# Side-chain swaps in a minibinder against acylphosphatase

The starting design was an 85-residue helical minibinder that sat against acylphosphatase with its third helix at the centre of the interface, flanked by helices 1 and 4.

Target sequence: MEKSSILAYVHGMVQGVGFRFFTHRTASALGLSGYVKNLPDGRVEVVAEGPRDKLEELVQRLKEGPGGGEVEDVQVEWKSYKNRFDGFSIERSIF

Starting design: MPFSEEEMKRLAELGRELVKKYSGEKDLQKLYDMVAEDIKERGVPKEALRIVASAAEDELIKMGATAEDMAYMARRYFQLPRELP

Here is the predicted structure of the unmutated complex.
């Protein structure tokens, strides 16, 4: 099974709306490792690693979002798997 | 116009303090209603709302917010005014 990594930037009304919790639950259920964090500019950053088919599923779910219609865009960069993480974490908001 | 680092820290602290202010309420959805009404009364600017709400979210996660609670909070968030003074 091919493993890969993504760096995704999520645009929209995505902070303060449970998006990081939704992402954590989704990524954890898919067996992915990485993190989700709020950026000061209002975007959400998602880094995830694992099987490519599960990463593709995560990306689709990020586009849908927890409530639908809150996500405006998801920019995804595909990268080599590097096994950088143990589990999937929510980073606390640091503004 | 973006907030300075210091302004963002103050807004995040406001979010945390609002949750603590109403923390006697054990129903986290009702607690968030109280927080949302307090935010509305203050007239928090649109950009500041995301910072305040994000910090409040961090506190509610610590208090054991469930997926259902977070879904409720998201729906309530979209009801807050977006054209604040």
């Amino acid at each position: 099974m091919e493993k890969s990594s993504i760096l995704a930037y999520v645009h929209g009304m995505v902070q303060g709306v449970g998006f990081r919790f939704f992402t954590h639950r989704t990524a954890s259920a898919l067996g992915l490792s990485g993190y989700v964090k709020n950026l000061p500019d209002g975007r959400v950053e998602v880094v995830a690693e694992g099987p490519r088919d599960k990463l593709e599923e995560l990306v689709q779910r990020l586009k849908e979002g927890p409530g639908g219609g809150e996500v405006e865009d998801v920019q995804v960069e595909w990268k080599s798997y590097k096994n950088r993480f143990d589990g999937f974490s929510i980073e606390r908001s640091i503004f | 116009m973006p907030f300075s680092e210091e302004e963002m820290k103050r807004l995040a602290e406001l979010g945390r303090e609002l949750v603590k202010k109403y923390s006697g309420e054990k129903d986290l959805q009702k607690l968030y209603d109280m927080v949302a009404e307090d935010i509305k009364e203050r007239g928090v600017p649109k950009e500041a709302l995301r910072i305040v709400a994000s910090a409040a979210e961090d506190e509610l996660i610590k208090m054991g917010a469930t997926a259902e609670d977070m879904a409720y909070m998201a729906r309530r968030y979209f009801q807050l005014p977006r054209e604040l003074p």

All structures and outcomes described here came from computation, and no affinity was measured.

On binder helix 3, R50, S54, E57 and D58 made polar contacts with the target's Q15–G18 loop and with target R20, N38, P40 and S93, while binder K62 lay against target R92. Helix 4 covered target V17 with A74, Y77 and F78, and its M70 rested on target G18 and F21. Binder M8, A12 and I51 gathered around F95, the target's last residue.

## 1. S54H + Y77M

The S54H + Y77M design ranked far lower than the starting design. Binder S54 had hydrogen-bonded to target N38 and the G16 backbone, and binder Y77 had covered target V17. The variant could not be placed reliably on the target. A bulky histidine may have crowded the serine's site, but the effects of the two swaps could not be separated.

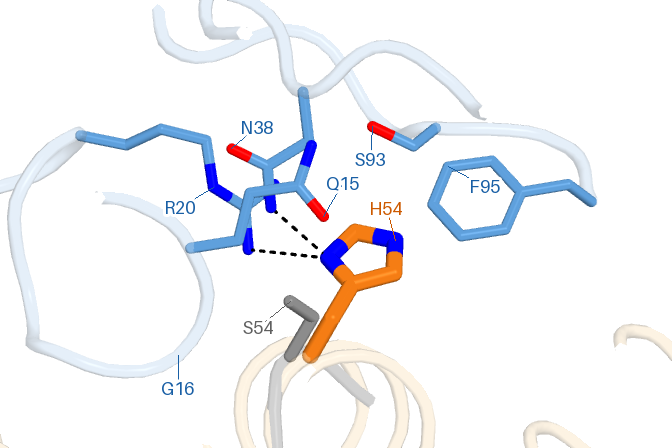
Binder S54H near target G16, N38 and F95, with the old side chain in gray, the new one in orange and target residues in blue. The close-ups each come from a single predicted structure, whose polar contacts are dashed; only those that persist from model to model count as bonds in the text.

## 2. S54D

S54D was computed to be strongly unfavorable relative to the starting design, and it left no dependable binding arrangement. Aspartate is larger than serine, carries a charge and normally cannot donate a hydrogen bond. Any of these differences might have disturbed the fit between target G16, N38 and F95.

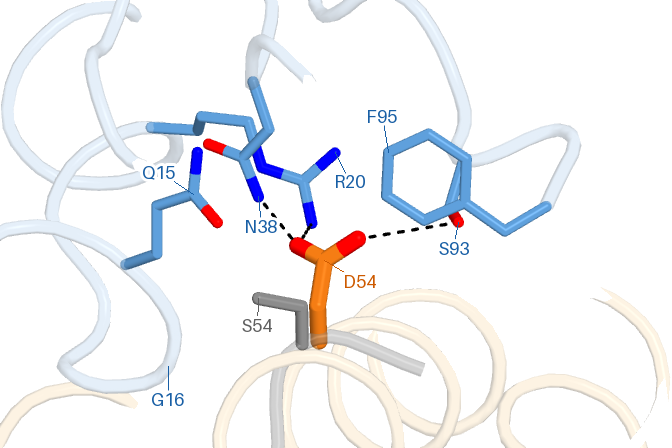
Binder S54D with target G16, R20, N38 and F95.

## 3. K9L + T66F

With K9L + T66F, the design ranked worse than the start. Binder K9 in helix 1 had only grazed target F95, and T66, in a binder loop, had made no lasting contact. Both swaps replaced polar side chains with hydrophobic ones, and the binder's placement became uncertain. The sparse original contacts did not explain why.

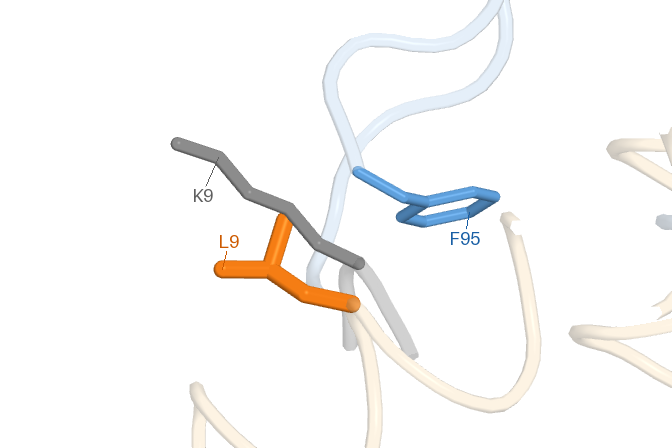
Binder K9L beside target F95.

## 4. R50N

R50N was predicted to be highly damaging to the starting design. Binder R50 had stretched along target Q15 and G42, hydrogen-bonding to Q15 and the P40 backbone. No convincing complex emerged with asparagine, which is also polar but was probably too short to span these sites.

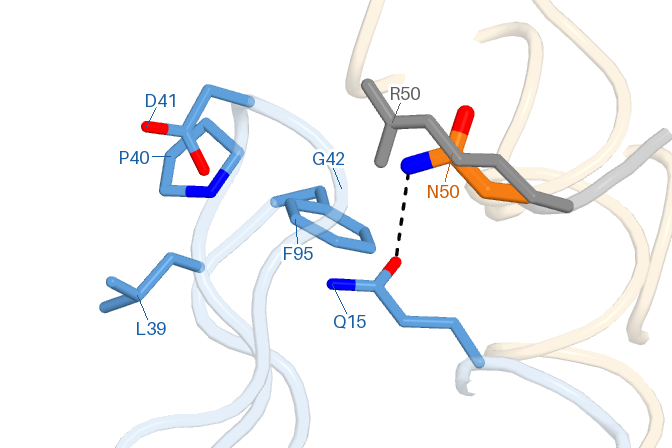
Binder R50N with target Q15, P40 and G42.

## 5. S54T

The S54T design ranked far worse than the start, and its position on the target was unresolved. Threonine retains the hydroxyl group of serine but adds a methyl branch close to the backbone. The result suggested that the site by target G16 and N38 was selective for size and shape, so that a hydroxyl alone was insufficient.

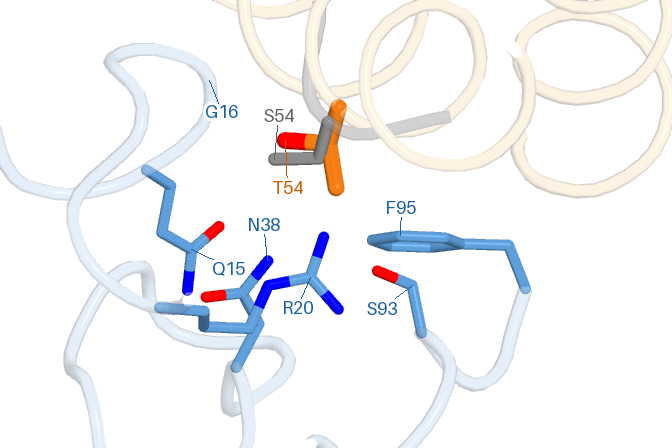
Binder S54T among target G16, N38 and F95.

## 6. K62D

K62D was expected to enhance affinity greatly over the starting design, and this variant became the current lead. On binder helix 3, K62 had rested against target R92, bringing positive side chains together. D62 formed a salt bridge with that arginine, and binder E59 gained one as well. Reversing the charge probably replaced repulsion with attraction and gave target R92 an acidic patch to settle against.

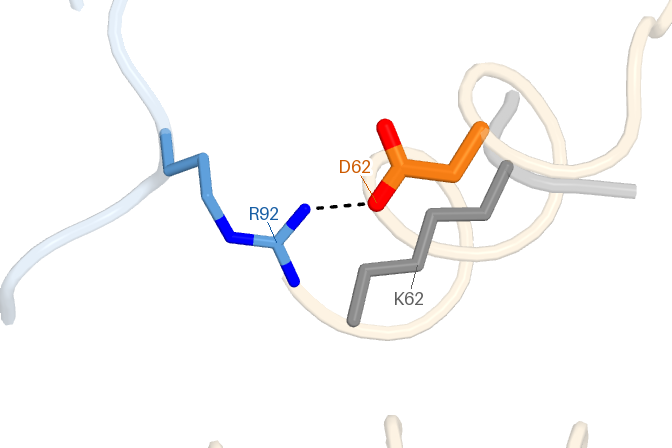
Binder K62D next to target R92.

## 7. A56V

Added to the K62D design, A56V ranked lower and was not kept. Neither alanine nor valine at this helix 3 position touched the target consistently. Elsewhere, binder A74 lost contact with target V17, while binder A67 met target F21. Valine is bulkier and less suited to helices than alanine, so it may have acted indirectly by changing the packing within the binder.

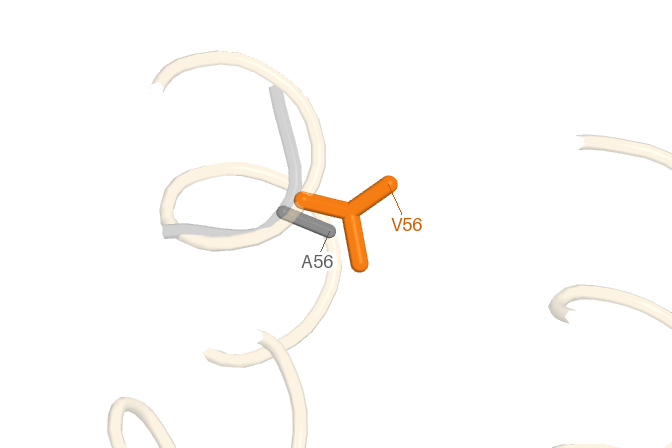
Binder A56V, with no target residue near enough to be drawn.

## 8. D58E

D58E was computed to be unfavorable against the current lead. Binder E58 preserved the aspartate's salt bridge to target R20 and its hydrogen bonds to target S93, and it also reached target F21. However, the binder shifted, breaking the bridge from its E59 to target R92 and separating its S54 from target F95 and its M70 from target F21. The extra methylene apparently kept the local bonds at the expense of the surrounding fit.

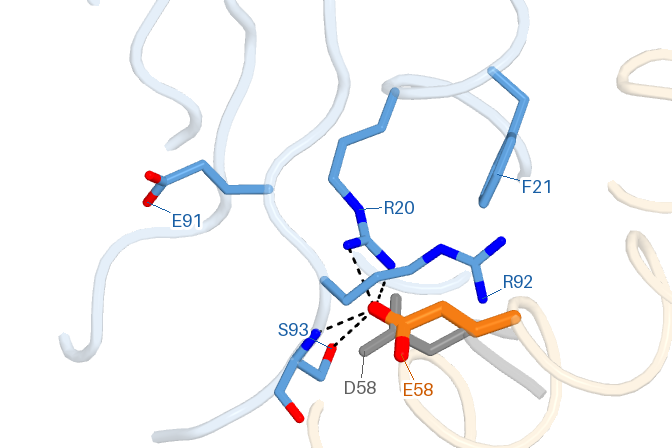
Binder D58E with target R20, F21, R92 and S93.

## 9. E57H

The E57H design ranked far below the current lead. Binder E57 had joined target R20 in a salt bridge and hydrogen-bonded to the target G18 backbone. Histidine only lay against target G16 and F21, and binder A74 and F78 lost contact with target V17. A carboxylate can accept hydrogen bonds from backbone amides while pairing with arginine, a combination that a mostly neutral ring probably could not replace.

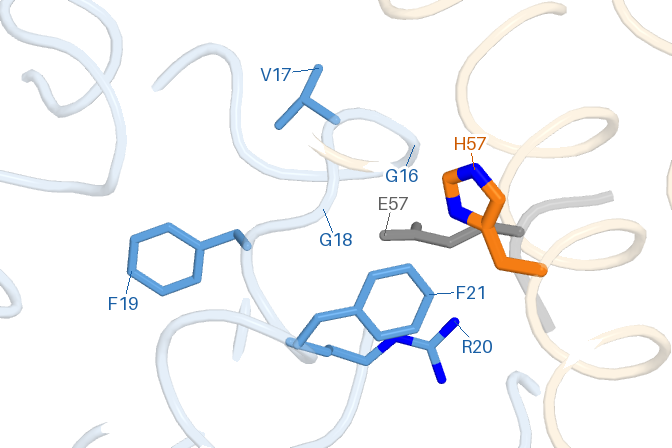
Binder E57H beside the target stretch from G16 to F21.

## 10. F78H

F78H was predicted to be advantageous and joined K62D in the current lead. On binder helix 4, F78 had contacted target M13, V17, G68 and G69. Histidine stayed against target M13 and G68, reached E70 and added a hydrogen bond to the G68 backbone. Binder A74 and Y77 gained contacts with target G68 and M13, respectively, although binder S54 lost its bond to target N38. A polar ring seemed to suit this mixture of hydrophobic surface, accessible backbone and negative charge.

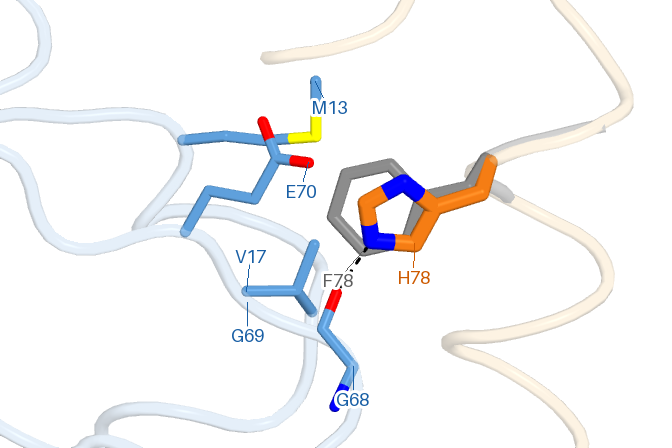
Binder F78H with target M13, V17, G68 and E70.

## 11. M34L

M34L was predicted to be tolerated, ranking about level with the current lead, and was not carried forward. Neither side chain at this position in binder helix 2 made a persistent target contact. Exchanging similarly sized hydrophobic residues presumably left the binding surface much as it was.

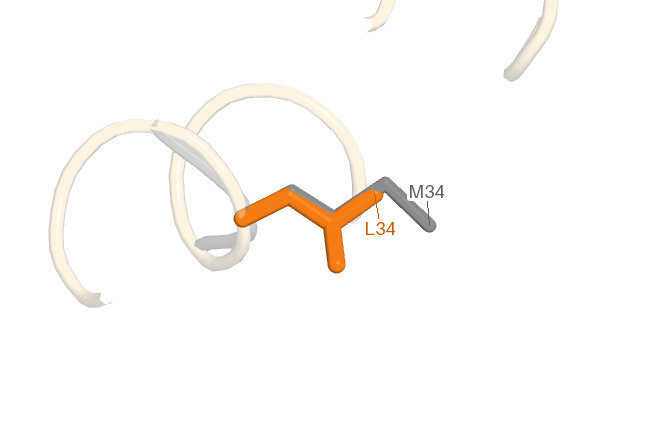
Binder M34L, with no target residue within drawing range.

## 12. Y77H

A large reduction in affinity was expected from Y77H relative to the current lead. Binder Y77 had spread across target M13, G16 and V17, whereas histidine reached only V17. The neighbouring binder H78 also lost contact with target M13 and E70. Although binder S54 regained its bond to target N38, the smaller ring probably covered too little surface to keep helix 4 well seated.

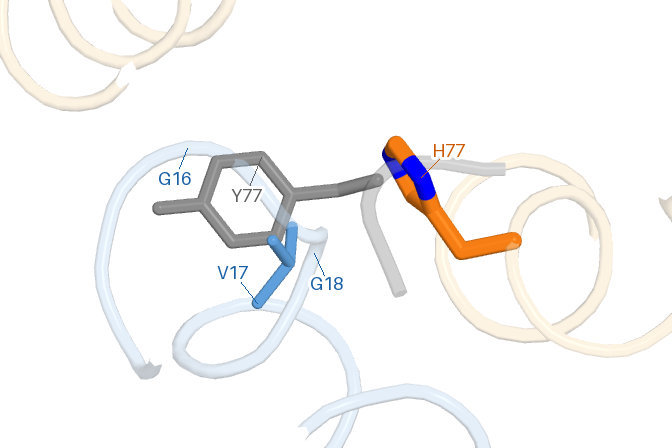
Binder Y77H near target G16, V17 and G18, with the old binder overlaid on the new pose.

## 13. M8Y

With M8Y, the design ranked far worse than the current lead. M8 on binder helix 1 had touched target P40, and tyrosine kept that contact while also reaching target F95. Meanwhile, binder S54, D58 and A74 lost their packing against target F95, S93 and G68, respectively. The rigid ring may have gained local contact by displacing other parts of the interface.

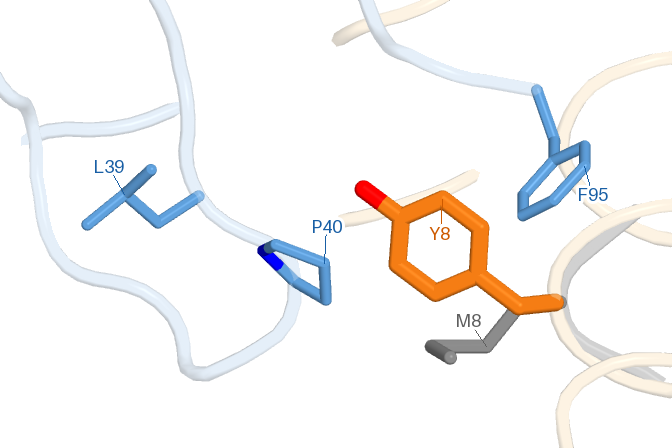
Binder M8Y with target L39, P40 and F95.

## 14. H78R

H78R was computed to be roughly neutral, and the current lead kept its histidine. Binder H78 had lain against target M13, G68 and E70 and bonded to the G68 backbone, whereas arginine only brushed this region. The contacts did not explain the unchanged rank, which cautioned against attributing the earlier F78H gain solely to that hydrogen bond.

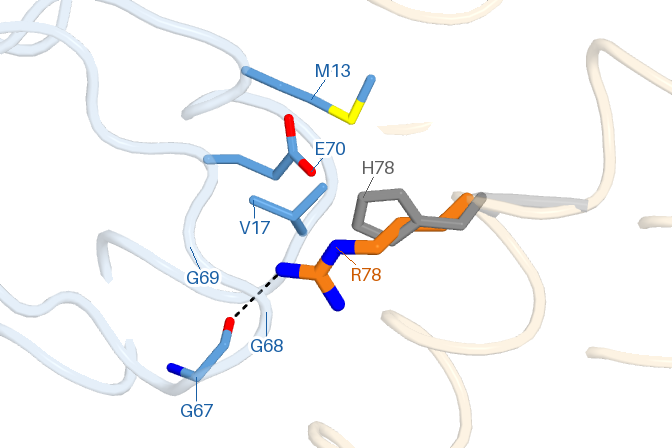
Binder H78R near target M13, V17, G68 and E70.

## 15. D58N + P81L

The D58N + P81L design ranked higher and became the current lead, retaining K62D and F78H. At binder position 58, a hydrogen bond replaced the salt bridge to target R20, and bonding to target S93 gave way to a bond with the target F95 backbone. On binder helix 4, L81 reached target M13, where proline had made no stable contact. Binder M8, K9 and A12 also settled against target I94, while binder E59 lost its bridge to target R92. Either the added hydrophobic contact or the rearrangement around the target's tail could have helped, but neither swap was tested alone.

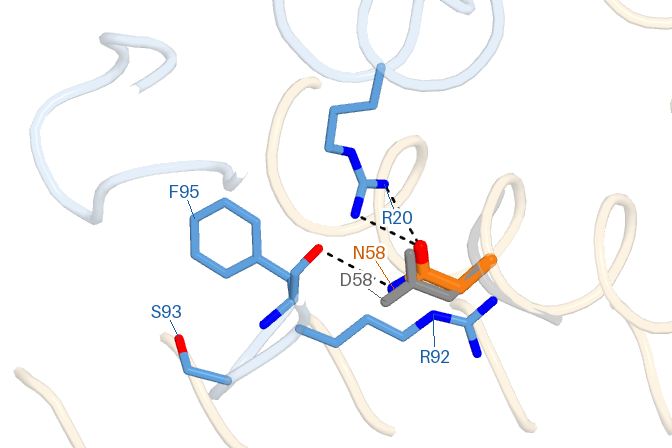
Binder D58N with target R20, R92, S93 and F95.

## 16. S54D

S54D, now made in the current lead, was predicted to be severely damaging. Binder D54 kept a hydrogen bond to target N38 and formed a salt bridge with target R20, but lost the serine's bond to the target G16 backbone and its contact with target F95. Binder M8, K9 and A12 also left target I94. The new charge pair apparently could not compensate for the fit of a small hydroxyl side chain.

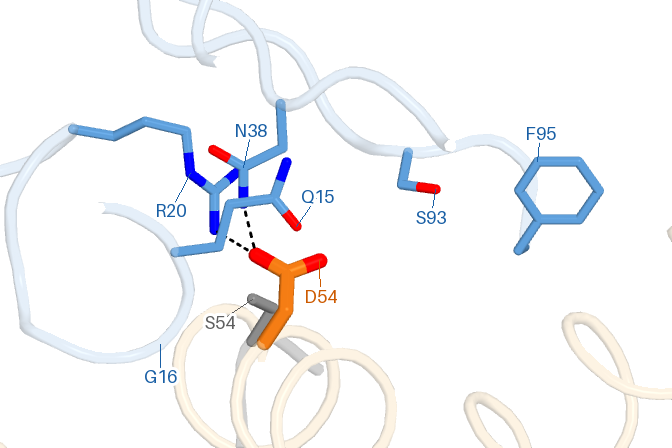
Binder S54D amid target G16, R20, N38 and F95.

## 17. K9L + E57I

K9L + E57I ranked far lower than the current lead. Binder K9 had leaned on target I94, and binder E57 had engaged target R20 and the V17 and G18 backbone. No trustworthy placement was obtained for the variant. Loss of the carboxylate was a plausible cause, in line with E57H, but K9L had also appeared in a lower-ranked design and may have contributed.

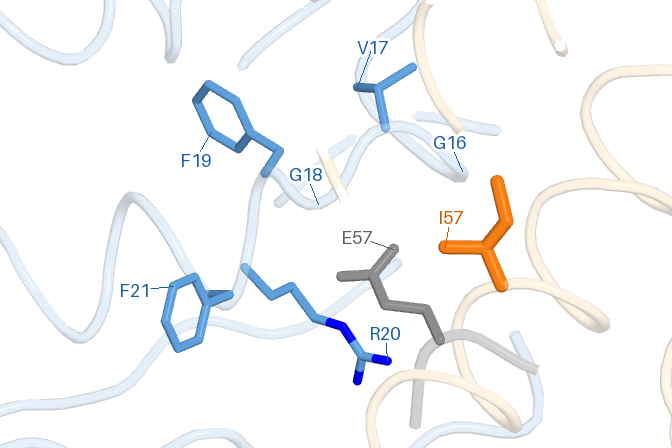
Binder E57I with target V17, G18, R20 and F21.

## 18. A55L

A55L was expected to reduce affinity compared with the current lead. A55 on binder helix 3 had scarcely reached target F95, and leucine made contact with target I94. In exchange, binder M8 lost its packing on I94, binder R16 lost its bond to that residue's backbone, and binder S54 parted from target F95. The larger side chain seemed to compete with helix 1 for the target's tail.

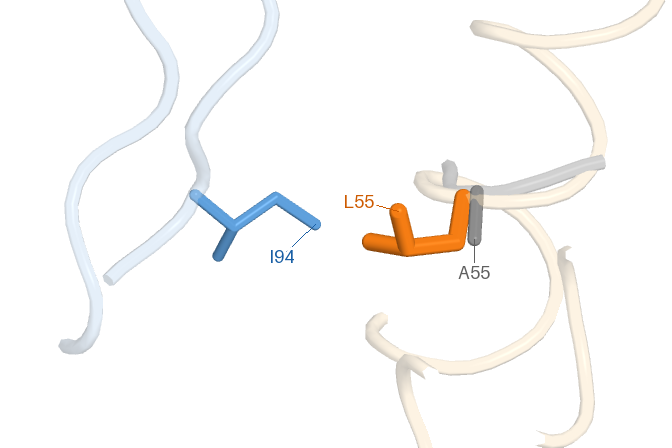
Binder A55L beside target I94.

## 19. H78R

In the design carrying D58N + P81L, H78R left the rank essentially unchanged and was not adopted. Binder R78 kept the hydrogen bond to the target G68 backbone and lay against that glycine, but lacked the histidine's contacts with target M13 and E70. This position appeared to accept polar side chains of quite different shapes.

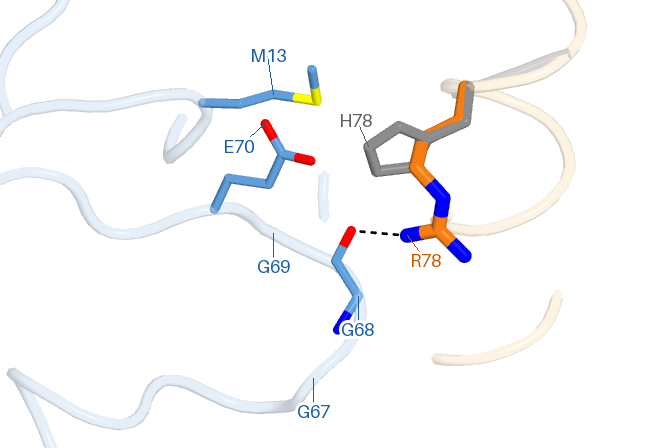
Binder H78R with target M13, G68 and E70.

## The final design and the target's preferences

The best design carried D58N + K62D + F78H + P81L. It ranked far better than the start, and its interface was predicted with confidence.

Final design: MPFSEEEMKRLAELGRELVKKYSGEKDLQKLYDMVAEDIKERGVPKEALRIVASAAENELIDMGATAEDMAYMARRYHQLLRELP

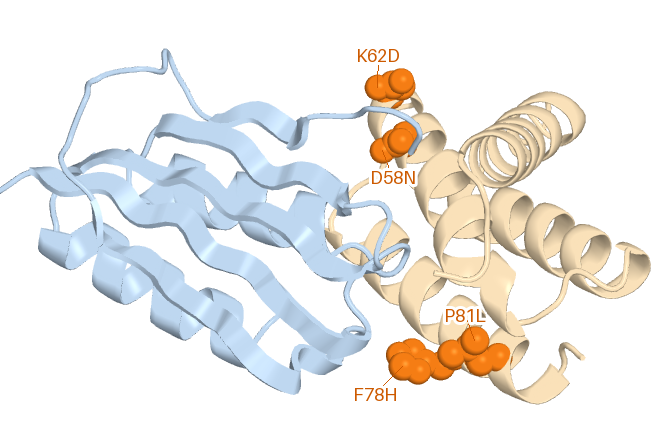
The whole final complex, with the target in pale blue, the binder in pale orange and side chains that differ from the start as orange spheres.

The predictions favored a closely fitted polar centre on binder helix 3. This meant a long arginine at position 50 for target Q15 and P40, a small serine at 54 for target G16 and N38, and a glutamate at 57 for target R20 and the adjacent loop backbone. At binder position 62, aspartate was much preferred to lysine opposite target R92. Position 58 accommodated aspartate, or asparagine when accompanied by P81L, while the longer glutamate ranked lower.

On binder helix 4, the predictions favored a broad tyrosine ring at 77 over target M13 and V17, and a polar histidine or arginine at 78 near target G68. Leucine at 81 added cover for target M13, although its separate value was unknown. Around target I94 and F95, methionine at binder position 8 and alanine at 55 were preferred to the bulkier residues tried.

By the same predictions, the changes to avoid were enlarging binder S54, shortening R50, removing the E57 carboxylate, shrinking Y77, adding bulk at positions 8, 55 or 56, and leaving a positive charge at 62 against target R92.